# Editing a minibinder against nitrogen regulatory protein P-II

The target was bacterial nitrogen regulatory protein P-II.

Target sequence: MKKIEVIIRPEKLDDLKKILSKNEYSGLTVMSAMGCGHQKGFKNPEFEKLGLSINLLPKLYVMTIVWDEDLESILSQMVEKLSTGSVGDGKVFVSDIEDVMRIRTGERGRDIL

Starting binder sequence: SQEILKALGRMMLQAAKEMKGELQKTLEKVKDEDPDLAALLREMLAGNDQFQRNLKARINAPEVTMFELMAQASFQATIPNQ

Here is the predicted structure of the unmutated complex.
Amino acid sequence: MKKIEVIIRPEKLDDLKKILSKNEYSGLTVMSAMGCGHQKGFKNPEFEKLGLSINLLPKLYVMTIVWDEDLESILSQMVEKLSTGSVGDGKVFVSDIEDVMRIRTGERGRDIL
Amino acid sequence: SQEILKALGRMMLQAAKEMKGELQKTLEKVKDEDPDLAALLREMLAGNDQFQRNLKARINAPEVTMFELMAQASFQATIPNQ
């Protein structure tokens, strides 16, 4: 099983869910975040008045678990559907999951997706 | 300084307002077709409203600390996998 953690533009959440819904997944955990990055044209006027070049932009952190077999198809669709070609499109972090347990029942492993 | 901290707080508030706008647009797009996503978006919007209220209160206080700004938690929501 693979854990997928995605930093995306908020307007792409619907597209991400559609990609994941084509396969089995553990549901979505979503967090609001603020990204500080190199997106041109997005400067805070108040910080510019103070001589600071900082801006915060809304991003979403999304976490889910998927099958190893589905990973490459999911990543390919993320590039195709979520990319704008511009700075600030986000990142995907992939890691192995040794085990997973449903707290309500104590059920473990692959069958709880 | 308080000038910088309150400016940071106002920038965080502006980002939260932009997030609210994007979440509302997505909710209108999906509310009749994806009830699980619509429910998640409604939870996120409620959390965003509370975050904005809390942040406004900190910005409008006589003093605010970096800890108080950092302690404003973003709201988290999950589509349940039942």

Every structure and binding outcome here was predicted by computation, and none was measured.

## 1. p.Ala15Thr and p.Phe75Val

The candidate with p.Ala15Thr and p.Phe75Val was predicted to outperform the starting binder. In helix 1, Ala15 had rested against target Met34 and Leu56. Threonine kept both, reached Leu57 and Pro58, and hydrogen-bonded to the Leu56 backbone. The binder's loop residue Phe75 had only grazed target Met31 and Ser32, and valine made no lasting contact. Fuller packing at position 15 was a plausible cause, although the edits were not separated. Both entered the baseline, the best design so far.

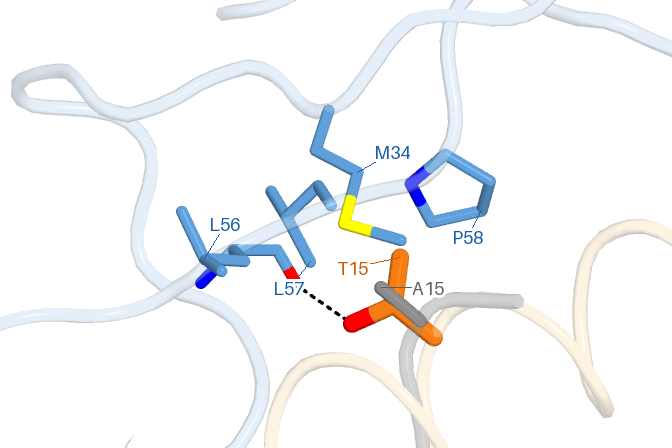
Binder edit p.Ala15Thr, with the old side chain gray, the new one orange, and target Met34, Leu56, Leu57 and Pro58 blue. Only one of the repeated predictions is pictured each time, with dashes for its possible hydrogen bonds; only those that persist from model to model count as bonds in the text.

## 2. p.Glu3Met and p.Met19Asp

With p.Glu3Met and p.Met19Asp, predicted binding was impaired, and the baseline stood. Binder position 3 skimmed target Leu50 either way. Met19, further along helix 1, had lain among target Pro10, Ser32, Pro58, Lys59 and Leu60, whereas aspartate managed only Pro58 and a hydrogen bond to Ser32. A short, charged group in that largely nonpolar site was the likelier culprit.

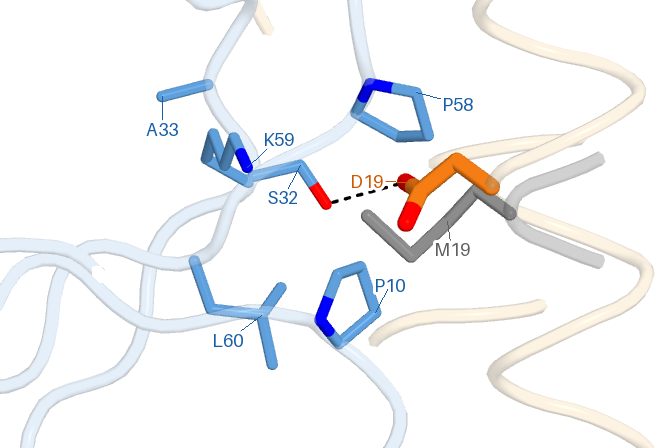
Binder edit p.Met19Asp among target Pro10, Ser32, Pro58, Lys59 and Leu60.

## 3. p.Met11Asn and p.Asp34Gln

When p.Met11Asn and p.Asp34Gln were modeled, the complex was destabilized, so neither was kept. Met11 in helix 1 had spanned target Asn44, Phe47, Ile54, Asn55 and Leu56; the shorter asparagine reached only Asn44 and Phe47. In the binder's loop, Gln34 replaced a salt bridge to target Lys17 with a hydrogen bond, while binder Asp36 took up that charge pairing. Either edit could have been responsible.

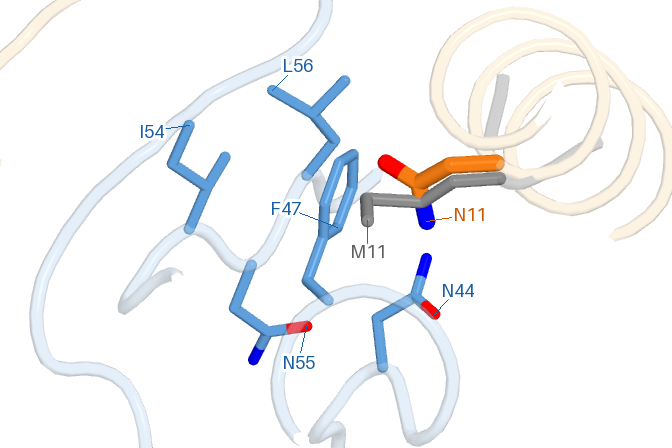
Binder edit p.Met11Asn beside target Asn44, Phe47, Ile54, Asn55 and Leu56.

## 4. p.Glu3Pro

For p.Glu3Pro, no real change in binding was predicted, and the baseline stayed. The faint touch of Glu3 on target Leu50 disappeared, and contacts elsewhere were both gained and lost. Proline usually disrupts a helix, but was probably tolerated this near the start of one.

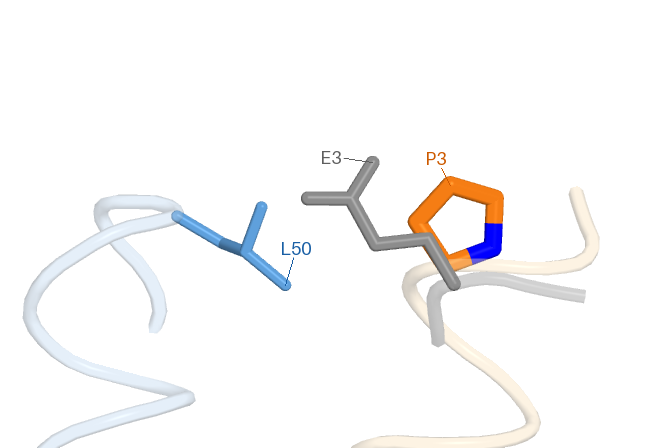
Binder edit p.Glu3Pro near target Leu50.

## 5. p.Glu3Lys and p.Met11Gln

The candidate with p.Glu3Lys and p.Met11Gln paralleled the baseline in predicted binding and was not adopted. Lys3 found no steady partner. Gln11 held on to target Phe47 and Leu56 and hydrogen-bonded to Asn44 and the Leu56 backbone. Glutamine is closer to methionine in length than asparagine is, which may have let polar bonds make up for lost packing.

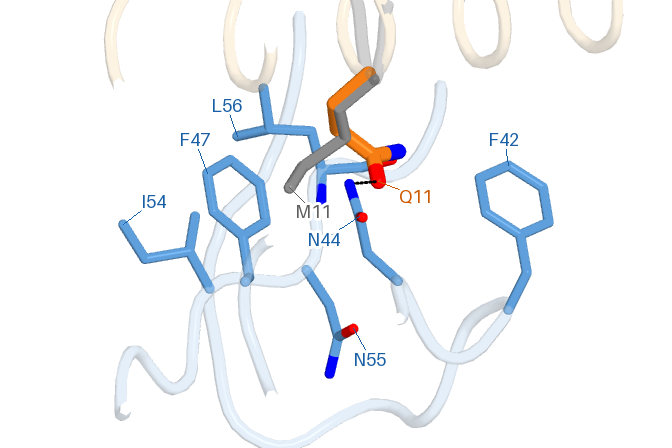
Binder edit p.Met11Gln with target residues including Asn44, Phe47 and Leu56.

## 6. p.Gln76Ile

With p.Gln76Ile, computed binding was unchanged, as was the baseline. Both side chains lay against target Met31, so this strand position seemed to gain little from a more hydrophobic residue. Elsewhere, binder Ile79 met target Leu28, while binder Glu18 left target Phe42.

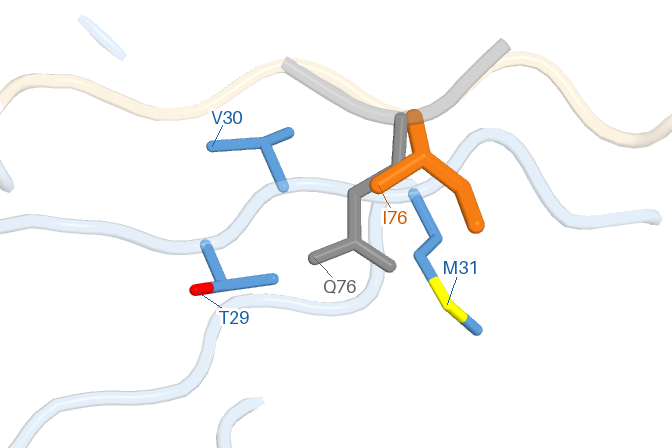
Binder edit p.Gln76Ile alongside target Thr29, Val30 and Met31.

## 7. p.Ala77Phe

Modeling p.Ala77Phe left the complex about as stable as the baseline, and alanine stayed. This binder strand residue paired with target Val30 through a backbone hydrogen bond. Phenylalanine made the same bond, which probably explained why the ring mattered so little.

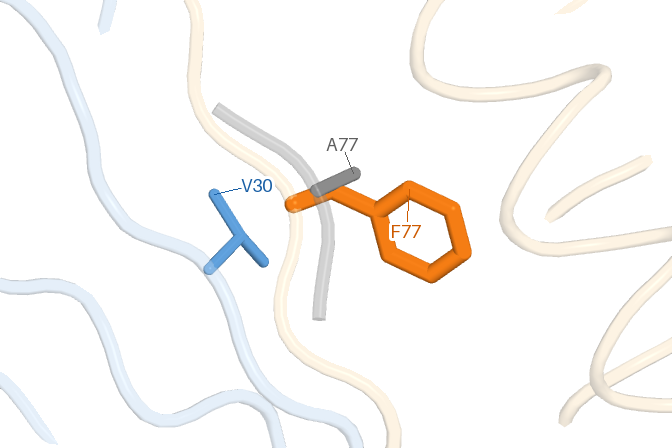
Binder edit p.Ala77Phe opposite target Val30.

## 8. p.Glu18Lys and p.Asp34Asn

For p.Glu18Lys with p.Asp34Asn, the prediction was a decrease in binding, and both were dropped. Position 18 in helix 1 moved from target Phe42 to Pro58. Neutral Asn34 lost the salt bridge to target Lys17 and scarcely reached it. Target Asp14 also lost its packing with binder Thr26 and its salt bridge with binder Lys29. Weaker charge pairing was a reasonable explanation, though neither edit could be blamed alone.

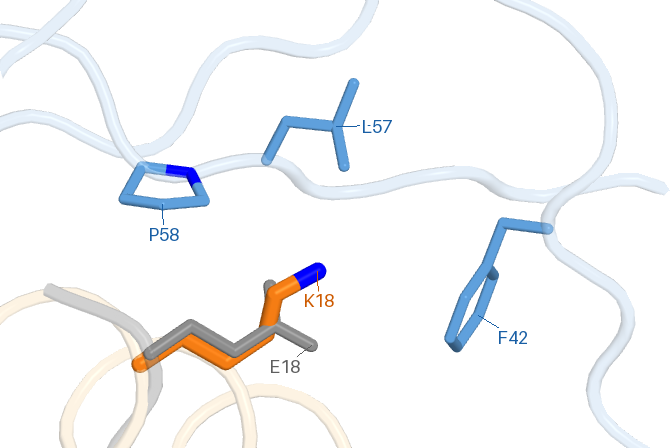
Binder edit p.Glu18Lys near target Phe42, Leu57 and Pro58.

## 9. p.Glu22Tyr

The p.Glu22Tyr candidate surpassed the baseline in predicted binding and replaced it. Glu22 in helix 1 had touched target Pro10 while holding its negative charge close to target Glu11. Tyrosine lay against Pro10, Glu11 and Pro58. The gain probably came from relieving that repulsion and adding a broad ring surface, although contacts also shifted elsewhere.

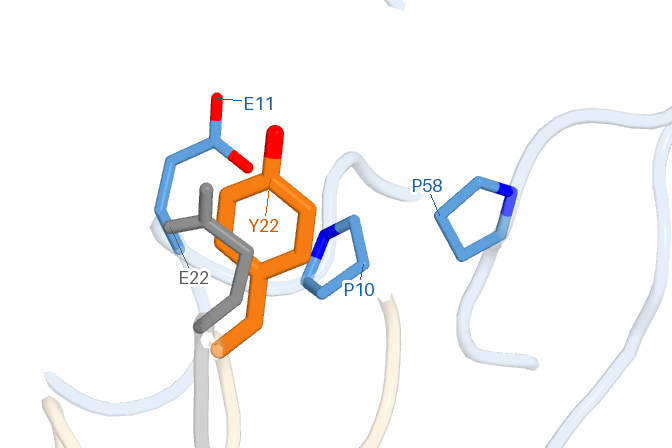
Binder edit p.Glu22Tyr with target Pro10, Glu11 and Pro58.

## 10. p.Leu37Lys

With p.Leu37Lys, predicted binding was severely impaired, and the edit was rejected. Leu37 in helix 2 had nestled against target Leu13, Asp14 and Lys17. The lysine candidate could not be placed reliably on the target, so there were no new contacts to read. Presumably a charge was costly where leucine had supplied nonpolar packing, especially beside target Lys17.

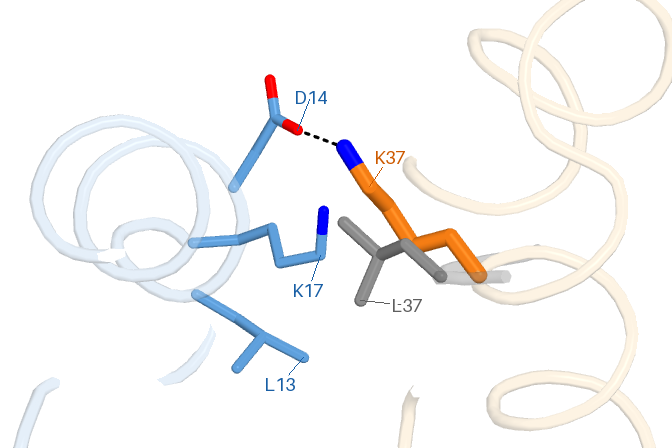
Binder edit p.Leu37Lys with target Leu13, Asp14 and Lys17.

## 11. p.Val75Asp

When p.Val75Asp was modeled, the stability of the complex was essentially unaffected, and valine remained. In this baseline, Val75 touched target Ser32 and shared a backbone hydrogen bond with it. Aspartate gave up both, while binder Met19 picked up contact with that serine, suggesting that the loop's hold was dispensable.

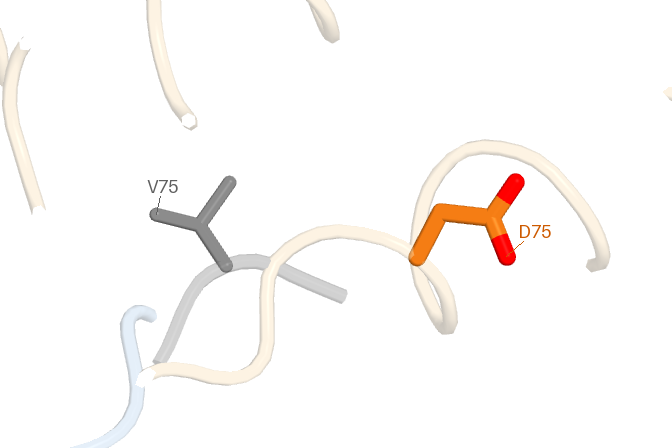
Binder edit p.Val75Asp, with the old binder overlaid on the new pose and no target residue near enough to draw.

## 12. p.Thr15Val

For p.Thr15Val, the computed change in binding was negligible, so threonine stayed. Thr15 had contacted target Met34, Leu57 and Pro58 and hydrogen-bonded to the Leu56 backbone. Valine, similar in shape but lacking the hydroxyl, sat against Met34, Leu56 and Pro58. Filling the space therefore seemed more important than the hydrogen bond.

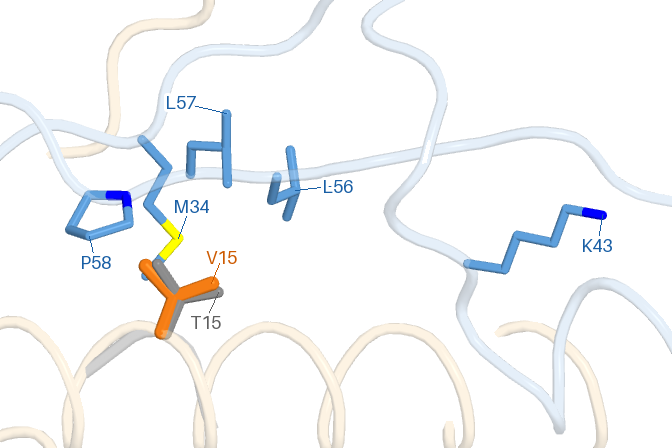
Binder edit p.Thr15Val among target Met34, Lys43, Leu56, Leu57 and Pro58.

## 13. p.Phe51Tyr and p.Gln82Arg

The candidate with p.Phe51Tyr and p.Gln82Arg was predicted to bind on a par with the baseline, and was set aside. In helix 2, Phe51 had leaned on target Met34, which tyrosine only brushed. At the binder's C terminus, arginine lost the marginal contact of Gln82 with target Arg102. Neither contact appeared essential.

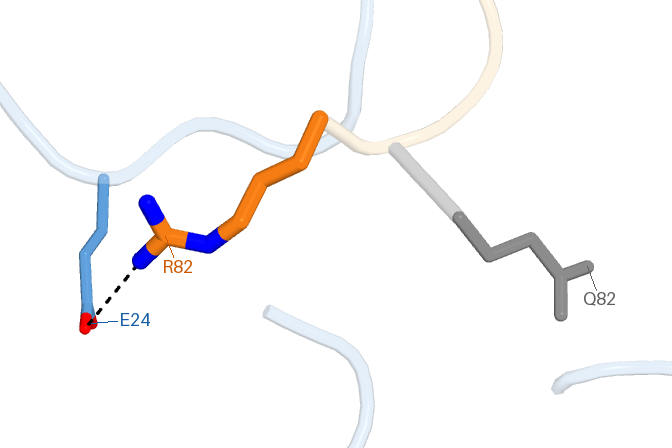
Binder edit p.Gln82Arg near target Glu24, with the old binder overlaid on the new pose.

## 14. p.Phe51Gln

With p.Phe51Gln, predicted binding improved, and this became the baseline. Glutamine hardly reached target Met34, where phenylalanine had packed, so the local contacts did not explain the gain. The benefit may have been indirect: target Ser32 regained packing with binder Met19 and gained a hydrogen bond with the backbone of binder Val75.

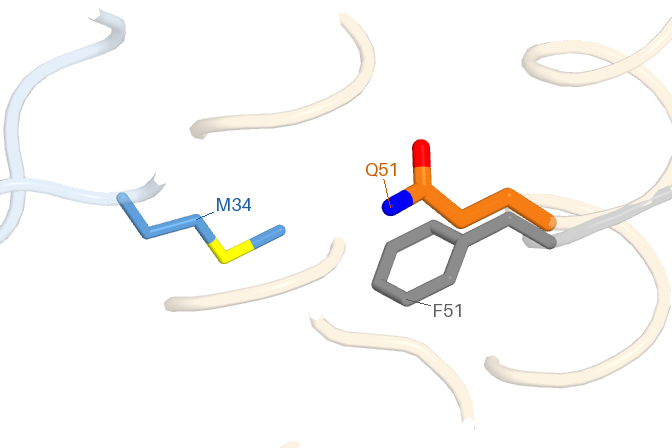
Binder edit p.Phe51Gln beside target Met34.

## 15. p.Ala73Lys

Modeling p.Ala73Lys neither stabilized nor destabilized the complex appreciably, and the baseline held. This binder loop alanine had just skirted target Ser32, Ala33 and Met34, and lysine formed no persistent contact. There was apparently little to lose at so peripheral a position.

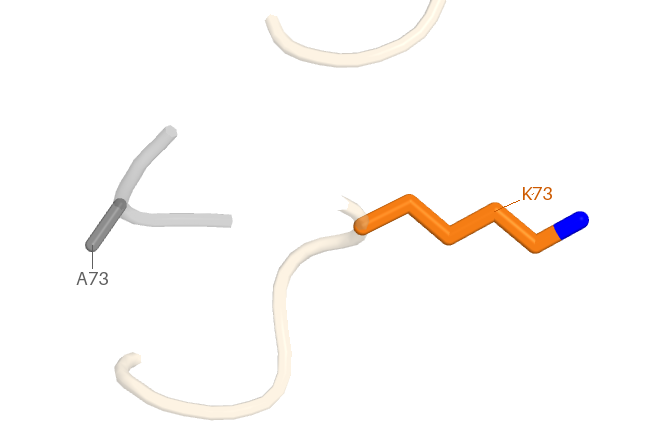
Binder edit p.Ala73Lys, with the old binder overlaid on the new pose and no target residue within drawing range.

## 16. p.Glu18Phe and p.Ala77Ile

For p.Glu18Phe with p.Ala77Ile, a large decrease in binding was predicted, and neither was retained. Binder position 18 still grazed target Pro58, and position 77 kept its backbone bond to target Val30. The losses lay elsewhere: binder Met11, Met44 and Ile79 parted from target Asn55, Ser32 and Lys17, respectively. That suggested a shifted fit, but the contacts explained neither the size of the drop nor which edit caused it.

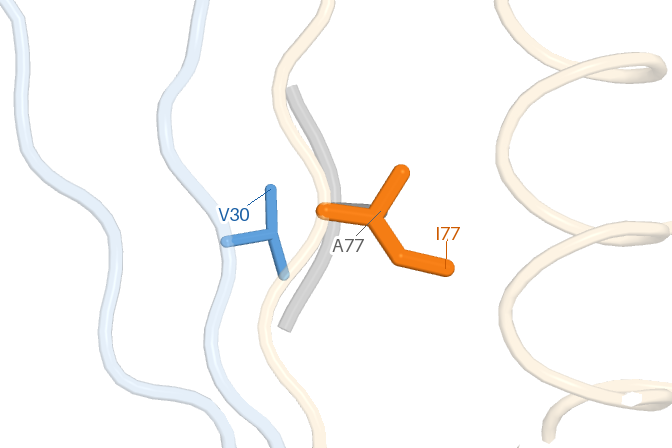
Binder edit p.Ala77Ile opposite target Val30.

## 17. p.Thr15Val

The p.Thr15Val candidate, now in the Gln51 background, matched the baseline in predicted binding and was not taken up. Valine kept threonine's contacts with target Met34, Leu56 and Pro58 and missed only Leu57, again suggesting that either small branched side chain fitted.

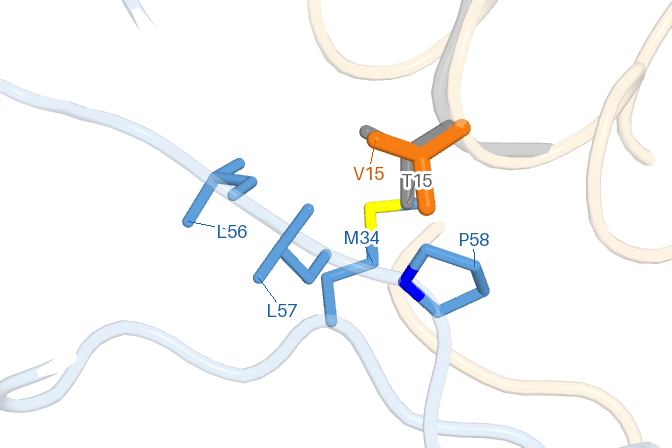
Binder edit p.Thr15Val against target Met34, Leu56, Leu57 and Pro58.

## The best design and what the target favored

Candidate 14 was the best overall. It carried p.Ala15Thr, p.Glu22Tyr, p.Phe51Gln and p.Phe75Val, and was predicted to bind far better than the start, with a confidently modeled interface.

Final binder sequence: SQEILKALGRMMLQTAKEMKGYLQKTLEKVKDEDPDLAALLREMLAGNDQQQRNLKARINAPEVTMFELMAQASVQATIPNQ

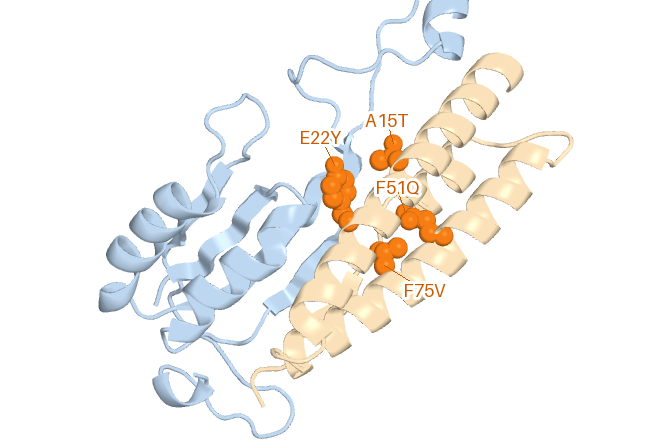
The whole final complex, with the target pale blue, the binder pale orange, and side chains that differ from the start as orange spheres.

Along binder helix 1, the predictions favored a long side chain at 11 against target Phe47 and Leu56, whether methionine or glutamine, and threonine or valine at 15 against target Met34 and Pro58. They also favored methionine at 19 between target Pro10 and Leu60, and tyrosine at 22 beside target Glu11. In helix 2, they preferred nonpolar Leu37 against target Leu13, and glutamine over an aromatic ring at 51. Binder Lys29 and Asp34 supplied complementary charges to target Asp14 and Lys17, while the backbone at binder positions 75, 77 and 79 paired with target Ser32, Val30 and Leu28.

Binder positions 3, 73, 75, 76 and 82 appeared tolerant of the edits tried. The predictions argued most directly against lysine at 37 and glutamate at 22. On the weaker evidence of paired edits, they also discouraged aspartate at 19, asparagine at 11, isoleucine at 77, and giving up the acidic residues at 18 and 34.